# Mutational analysis of a nanobody designed against ribosomal protein bS20

The target is small ribosomal subunit protein bS20 from Bacteria candidate phyla.

Target sequence: MPKSKSVLKRIRQNRKRYLENRSKKRRLRTMMKKLLTTDKREEAQKLLPMVQSIIDKSVQDRIIHKNTAARYKRKLYHHLASLP

Starting nanobody (VHH), numbered sequentially along the chain: QVQLQESGGGLVQAGGSLRLSCAGSGRIENLLLVAWFRQAPGKEREFVSSILMADGTTVYRDSVKGRFTIARDNAANAVYLQMNSLKPEDTAVYYCAAIGPRNFRLYWGQGTQVTVSS

Folding the sequences together gives this model.
């Protein structure tokens, strides 16, 4: 049986959402890595507000669970504290 | 602006214990994080331990795990570093440091000397 117009639209919308979520996850991982590999306090301090915002948005967009976000934030804060 | 004052340093025999205190000019519970650093003569300052003020999670340098305990006491407005089983290599000036919640600046105390004799 051929698929209905509503089924095909739903398939297209699901594909679009999947690609957007994949891109958001990649951005989160990239920004986390950038901050966590920075050895200079000044650079990490400048990055932290941006990375926090991305983490919070990722929870709002259901890309990550709030528990994951809390774990990521703890990692960032302890990294910043470890820099001289 | 946060002002920090360390206390509790001194001379102790190897195997002994000391408790360092870090007091703030403001309420320490409003800080994001409090940390301890140390610097031995001729060496770079190194991280020792940190505590997140919101949830009490802690991190330790590997060489002090199991010997040192960082803890907060909001009623006393202080963060402590309990140092047990001290070794001569723990000899250093110990600095308290804090990160505020809004600007993420690290504020430093003046330091307190810890000397461990063999």
């Amino acid at each position: 049986m051929p698929k209905s117009k509503s089924v095909l639209k739903r398939i297209r919308q699901n594909r679009k959402r999947y690609l957007e979520n994949r891109s958001k996850k990649r951005r989160l991982r990239t920004m986390m890595k950038k901050l966590l590999t920075t050895d200079k306090r000044e650079e990490a301090q400048k990055l932290l507000p941006m990375v926090q915002s991305i983490i919070d948005k990722s929870v709002q967009d259901r890309i990550i669970h709030k528990n994951t976000a809390a774990r990521y934030k703890r990692k960032l804060y302890h990294h910043l504290a470890s820099l001289p | 602006q946060v002002q920090l004052q360390e206390s509790g340093g001194g001379l102790v025999q190897a195997g002994g214990s000391l408790r360092l205190s870090c007091a703030g000019s403001g309420r320490i519970e409003n800080l994001l994080l409090v940390a301890w650093f140390r610097q031995a003569p001729g060496k770079e300052r190194e991280f020792v331990s940190s505590i997140l003020m919101a949830d009490g999670t802690t991190v330790y340098r590997d060489s002090v795990k199991g010997r040192f305990t960082i803890a907060r006491d909001n009623a006393a407005n202080a963060v402590y570093l309990q140092m047990n089983s001290l070794k001569p290599e723990d000899t250093a000036v110990y600095y308290c440091a804090a990160i505020g919640p809004r600007n993420f600046r690290l504020y430093w105390g003046q330091g307190t000397q810890v000397t461990v004799s063999s």

All structures and binding effects described here are computed predictions, not experimental measurements.

## 1. L52A and L106I

With L52A in CDR2 and L106I in CDR3, the nanobody scores below the starting design. The first mutation shortens a hydrophobic side chain, and the second moves its branch point. Neither design is placed reliably on the target, so contacts cannot explain the difference. The starting design remains the incumbent.

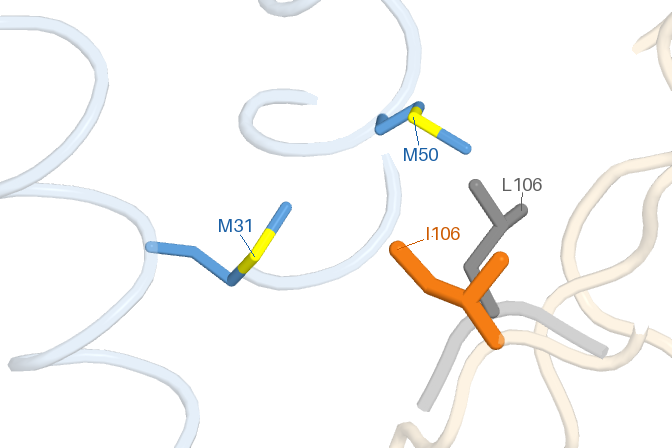
L106I near target Met31 and Met50, with the old binder laid onto the new pose; in close-ups, old side chains are gray, new ones orange and target residues blue. Only one of the repeated predictions is pictured each time, with dashes for its possible hydrogen bonds; only those that persist from model to model count as bonds in the text.

## 2. R105Y and L106R

The CDR3 mutations R105Y and L106R are predicted to strengthen binding greatly. A well-defined pose now emerges, in which binder Tyr105 grazes target Arg41 and Gln45. Binder Arg106 lies against target Arg41, despite their shared positive charge, and hydrogen-bonds to the backbone of target Leu83. A long side chain with a polar tip can do both, whereas leucine has no side-chain donor. The contributions of the mutations cannot be separated, and both are carried forward.

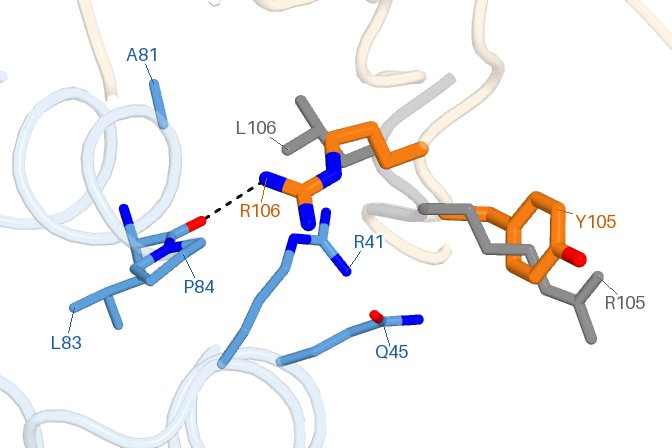
L106R and R105Y with target Arg41, Gln45, Ala81, Leu83 and Pro84.

## 3. I28L and T57S

Predicted binding is stronger with I28L in CDR1 and T57S in CDR2. Binder residue 28 has no persistent target contact in either form. Binder Ser57 keeps the threonine's backbone and side-chain hydrogen bonds to target His78 but, lacking the methyl group, no longer rests against target Arg74 in this model. No new contact accounts for the gain. The double mutant becomes the incumbent.

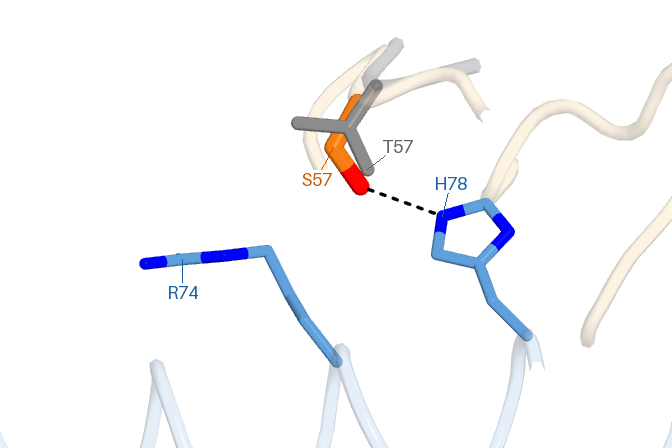
T57S with target Arg74 and His78.

## 4. L32E

L32E, in CDR1, is computed to be strongly unfavorable. Binder Leu32 sits against target Tyr77, which the glutamate only brushes. Binder Phe104 also gains contact with Tyr77 and loses it with target Pro49. A carboxylate is costly to remove from water and is probably a poor substitute for leucine beside an aromatic ring, even on a target rich in basic residues. Leu32 is kept.

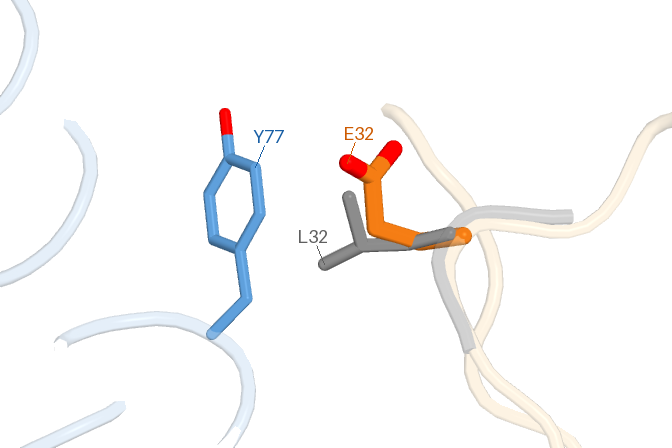
L32E with target Tyr77.

## 5. L32F

L32F scores below the incumbent, by less than the glutamate does. The phenylalanine maintains contact with target Tyr77, but neighboring binder Leu33 loses contact with target His78. Together, the substitutions at position 32 suggest that both hydrophobicity and shape matter, with the larger, flat ring fitting less well than leucine. The mutation is discarded.

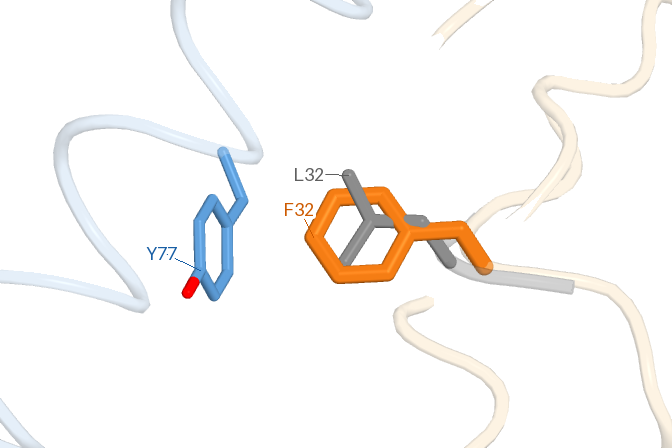
L32F with target Tyr77.

## 6. L33N and S57Y

Combining L33N in CDR1 with S57Y in CDR2 leaves predicted binding essentially unchanged. Binder Leu33 spans target Tyr77, His78 and Ala81, whereas asparagine contacts only Ala81. Binder Tyr57 leans on target Arg74 and gives up the hydrogen bonds to His78.

New contacts elsewhere may offset these losses. Binder Tyr105 settles against target Gln45, binder Arg106 hydrogen-bonds to the Ala81 backbone, and binder Trp108 meets target Pro84. Neither mutation is retained.

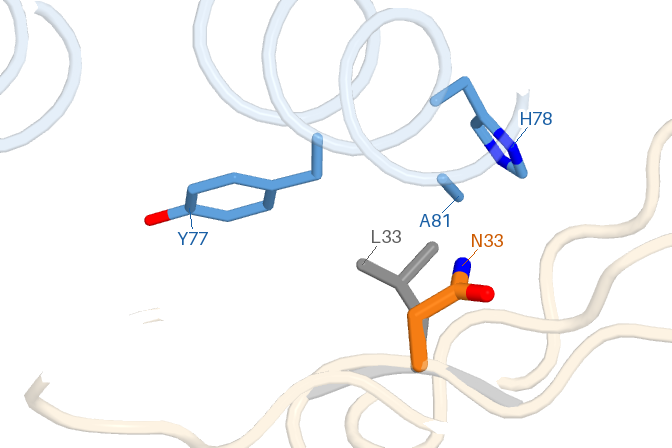
L33N with target Tyr77, His78 and Ala81.

## 7. G100S

The CDR3 mutation G100S is predicted to strengthen binding. Neither glycine nor serine makes lasting contact with the target, so the contacts offer no explanation. Serine allows fewer backbone conformations and might steady the loop that carries binder Phe104 and Arg106, although this is only an inference. Ser100 joins the incumbent.

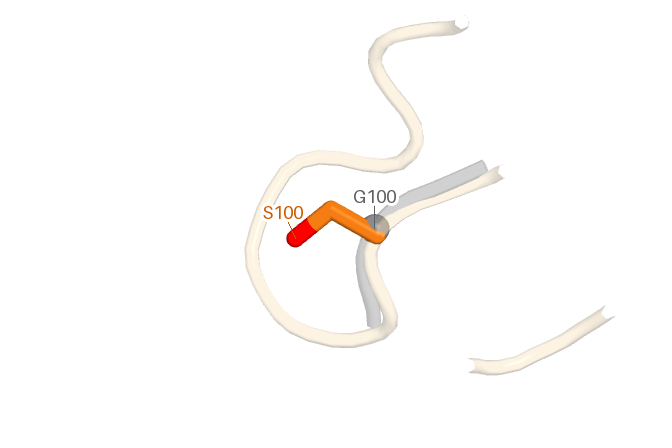
G100S, with no target residue close enough to be drawn.

## 8. R106Q

R106Q, in CDR3, scores about level with the incumbent. Like arginine, the glutamine lies along target Arg41 and hydrogen-bonds to the target Leu83 backbone. It also replaces the like-charge pairing with a hydrogen bond to Arg41, and binder Trp108 gains contact with target Pro84. These apparent advantages bring no net gain, which suggests that charge at this position matters less than the contacts both residues share. Arg106 stays.

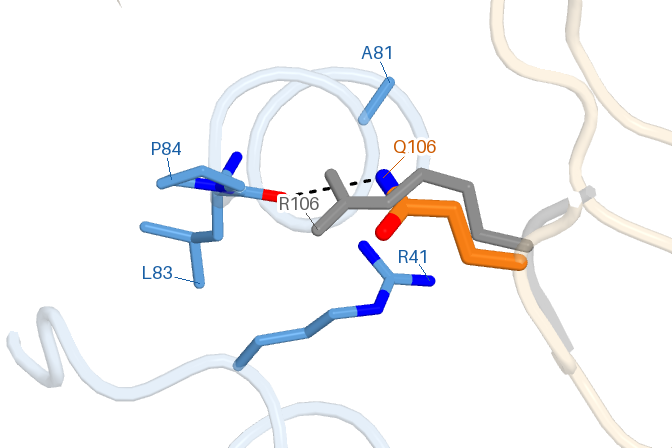
R106Q with target Arg41, Ala81, Leu83 and Pro84.

## 9. T58Q and R106Q

Pairing T58Q in CDR2 with R106Q is computed to be neutral. Binder residue 58 only skims target His78 as either threonine or glutamine. Binder Gln106 again contacts target Arg41 and the Leu83 backbone, and binder Trp108 again reaches target Pro84. The hydrogen bond to Arg41 is absent this time and may be marginal. Comparison with step 8 indicates that T58Q has little effect, and the incumbent is unchanged.

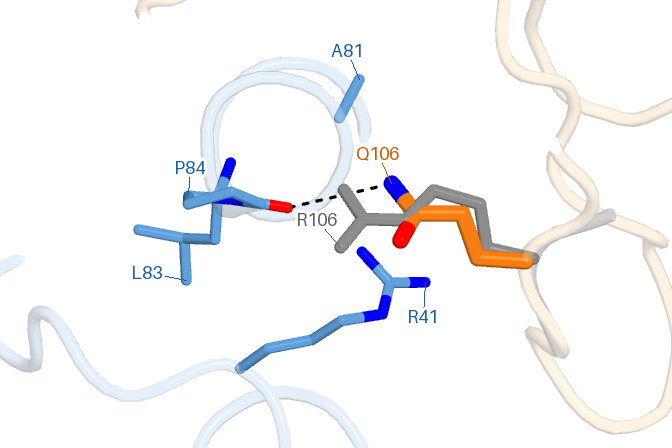
R106Q with target Arg41, Ala81, Leu83 and Pro84.

## 10. F104G and R106K

Predicted binding is weaker when CDR3 carries F104G and R106K. The ring of binder Phe104 nestles among target Gln45, Leu48, Pro49 and Leu80, a largely nonpolar patch. Glycine leaves it empty and keeps only the backbone hydrogen bond to target Arg41. Contact is also lost between binder Ile99 and target Leu80, and between binder Ser57 and target Arg74, which touch in the current incumbent.

Binder Lys106 reproduces the arginine's contacts, so removal of the ring is the likelier cause, though it is not tested alone. Both mutations are dropped.

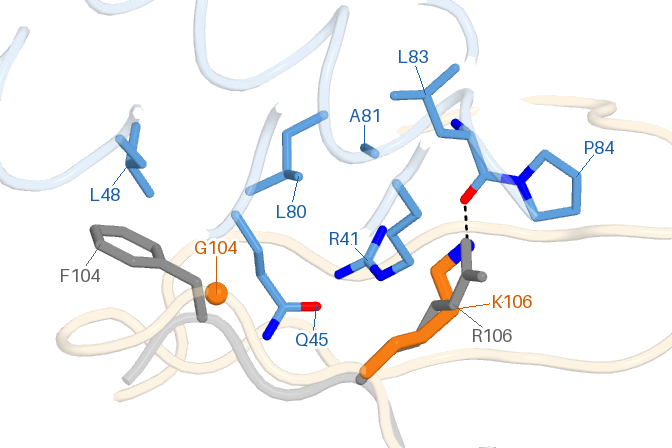
F104G and R106K with target Arg41, Gln45, Leu48, Leu80, Ala81, Leu83 and Pro84.

## 11. S50A and L52K

With S50A and L52K in CDR2, the design scores far below the incumbent. Binder Ser50 hydrogen-bonds to target His78, and binder Leu52 lies across target Arg74 and Tyr77, but the variant cannot be positioned with confidence. Alanine lacks the hydroxyl, and lysine would bring a positive charge close to Arg74. Either could be responsible, and neither is kept.

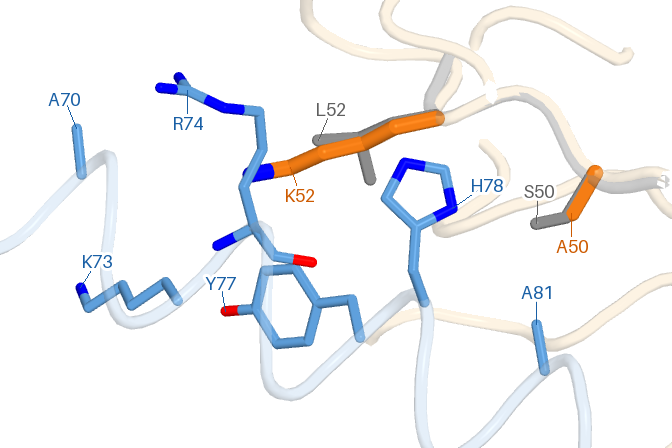
L52K and S50A, with the variant laid onto the earlier design's pose, beside target Ala70, Lys73, Arg74, Tyr77, His78 and Ala81.

## 12. I99V

I99V, in CDR3, has no appreciable effect on predicted binding. Binder Ile99 rests on target Leu80 and Ala81, while the shorter valine only grazes Arg41 and Leu80. Around target His78, binder Leu52 gains contact, binder Leu33 loses it, and the backbone hydrogen bond from binder Ser57 disappears. The interface seems able to absorb this small trim, but Ile99 is retained.

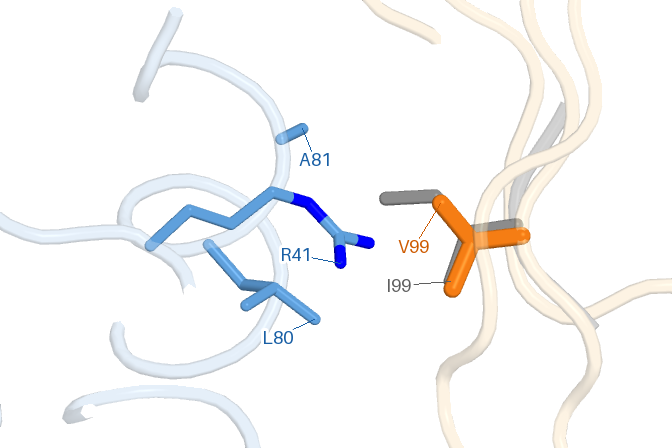
I99V with target Arg41, Leu80 and Ala81.

## 13. S50K and L52F

The CDR2 pair S50K and L52F is predicted to weaken binding severely. No dependable pose remains. Lysine puts a long, charged chain where binder Ser50 hydrogen-bonds to target His78, and phenylalanine adds bulk where binder Leu52 meets target Arg74 and Tyr77. Crowding is plausible here, and the result of step 11 also suggests a close fit for serine and leucine, without showing which matters more. The incumbent stands.

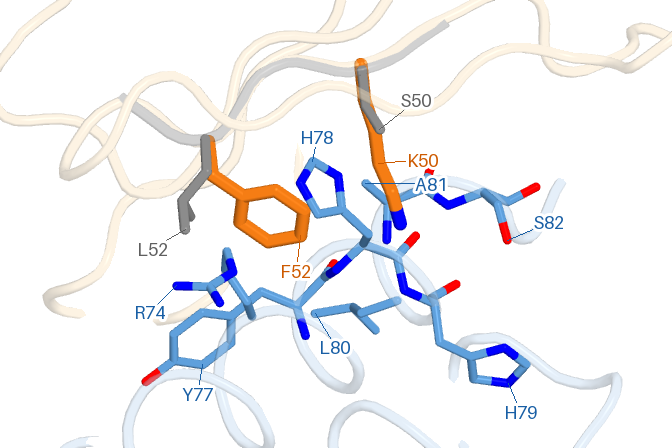
S50K and L52F, with the variant laid onto the earlier design's pose, beside target Arg74, Tyr77, His78, His79, Leu80, Ala81 and Ser82.

## 14. L33W and T58H

L33W in CDR1 and T58H in CDR2 are together computed to be highly unfavorable. The placement of the nanobody becomes uncertain. Tryptophan may be too large for the space binder Leu33 occupies against target Tyr77, His78 and Ala81, where the smaller asparagine is tolerated in step 6. Binder Thr58 is peripheral and accepts glutamine, but an effect of histidine cannot be excluded. Neither mutation is adopted.

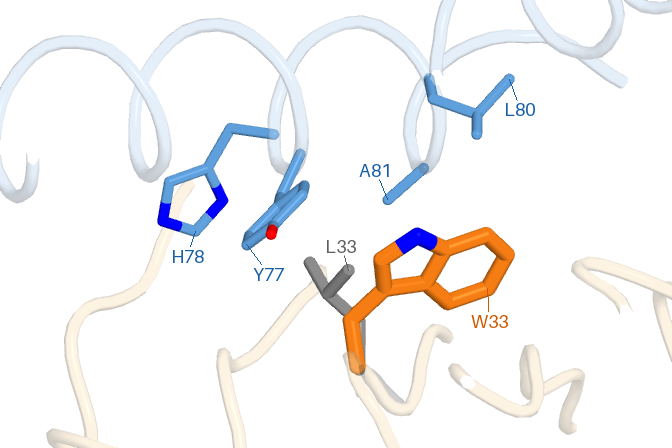
L33W with target Tyr77, His78, Leu80 and Ala81.

## 15. A35Y

Predicted binding is much weaker with A35Y, in CDR1. Binder Ala35 makes only glancing contact with target Ala81, and tyrosine presses directly against it. However, binder Leu33 loses its own contact with Ala81, and binder Asn103 loses its backbone hydrogen bond to target Gln45. The large ring probably displaces the target helix from its seat instead of filling spare room. Ala35 remains.

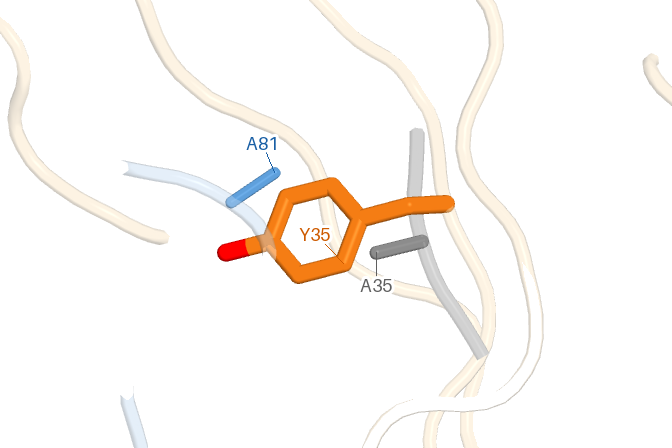
A35Y with target Ala81.

## 16. L33P and S57E

A variant with L33P in CDR1 and S57E in CDR2 scores below the incumbent. Binder Pro33 preserves the contacts with target Tyr77, His78 and Ala81. Binder Glu57 forms a salt bridge with target Arg74 and still hydrogen-bonds to His78, though no longer through its backbone. Binder Arg106 gains a hydrogen bond to the target Pro84 backbone, while binder Leu52 loses contact with Tyr77.

Proline may distort CDR1, or glutamate may shift CDR2. Either way, the salt bridge is not enough to yield a gain, and the pair is discarded.

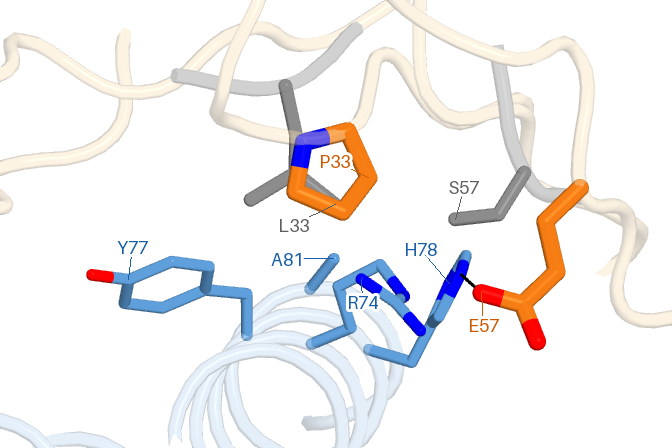
L33P and S57E with target Arg74, Tyr77, His78 and Ala81.

## 17. Y105F

Y105F, in CDR3, scores on a par with the incumbent. Both rings make only light contact with target Arg41 and Gln45, so the hydroxyl appears dispensable. Tyr105 is kept.

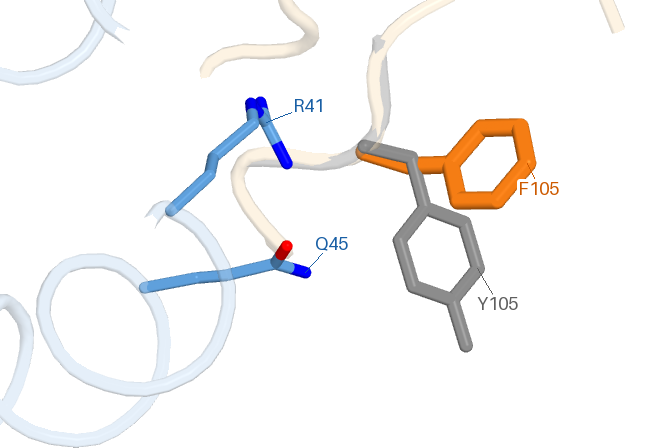
Y105F with target Arg41 and Gln45.

## 18. S57P

S57P, in CDR2, is predicted to weaken binding. Proline stays against target Arg74 but has neither a hydroxyl nor a backbone NH, and the hydrogen bonds to target His78 vanish. Binder Leu52 gains contact with His78 as binder Leu33 loses it. The tyrosine variant of step 6 also lacks these bonds and suffers no net penalty, so proline's backbone constraint, or the absence of compensating contacts, probably contributes. Ser57 is retained.

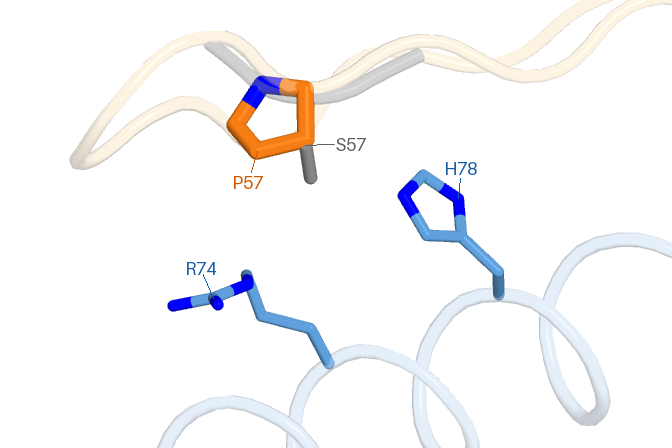
S57P with target Arg74 and His78.

## Final design and target preferences

The best design is the incumbent from step 7, carrying I28L, T57S, G100S, R105Y and L106R. It scores far above the starting design and has a confidently predicted interface.

Final sequence: QVQLQESGGGLVQAGGSLRLSCAGSGRLENLLLVAWFRQAPGKEREFVSSILMADGSTVYRDSVKGRFTIARDNAANAVYLQMNSLKPEDTAVYYCAAISPRNFYRYWGQGTQVTVSS

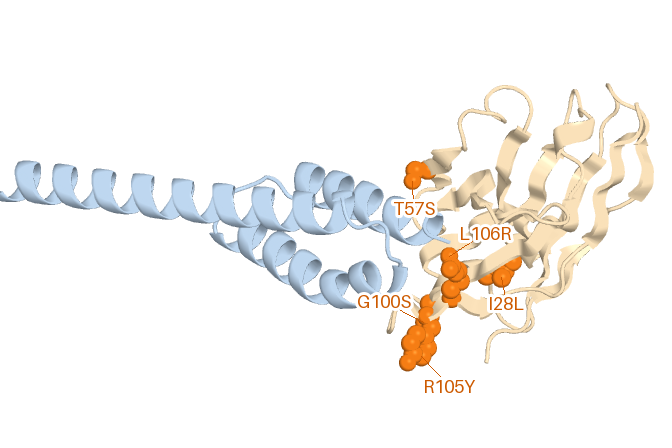
The whole final complex, with the target in pale blue, the binder in pale orange and the side chains that differ from the start as orange spheres.

The modelled interface centers on the target helix running from Arg74 to Ser82. There the predictions favor medium-sized aliphatic side chains: binder Leu32, Leu33 and Leu52 around target Tyr77, and isoleucine or valine at binder position 99 near target Leu80. They also favor small hydroxyl-bearing residues at binder positions 50 and 57, facing target His78, although the preferences at 33, 50 and 52 rest on paired mutations. Binder Val59 against His78, the Asp55 salt bridge to target Arg74, and framework Phe37 and Phe47 over target Ala81 to Leu83 complete this side but remain untested.

In CDR3, the predictions favor keeping Phe104 in the patch formed by target Gln45, Leu48, Pro49 and Leu80, with backbone hydrogen bonds from binder residues 103 and 104 to Gln45 and Arg41. Tyrosine or phenylalanine serves at binder position 105, and arginine or glutamine at 106, where the side chain reaches the target Leu83 backbone. Serine is preferred to glycine at binder position 100 despite lying away from the target.

The predictions disfavor glutamate or phenylalanine at binder position 32, a large ring at 35 and probably at 33, proline at 57, and joint replacement of Ser50 and Leu52. Overall, they favor a close fit along the target helix over added bulk or added acidic residues.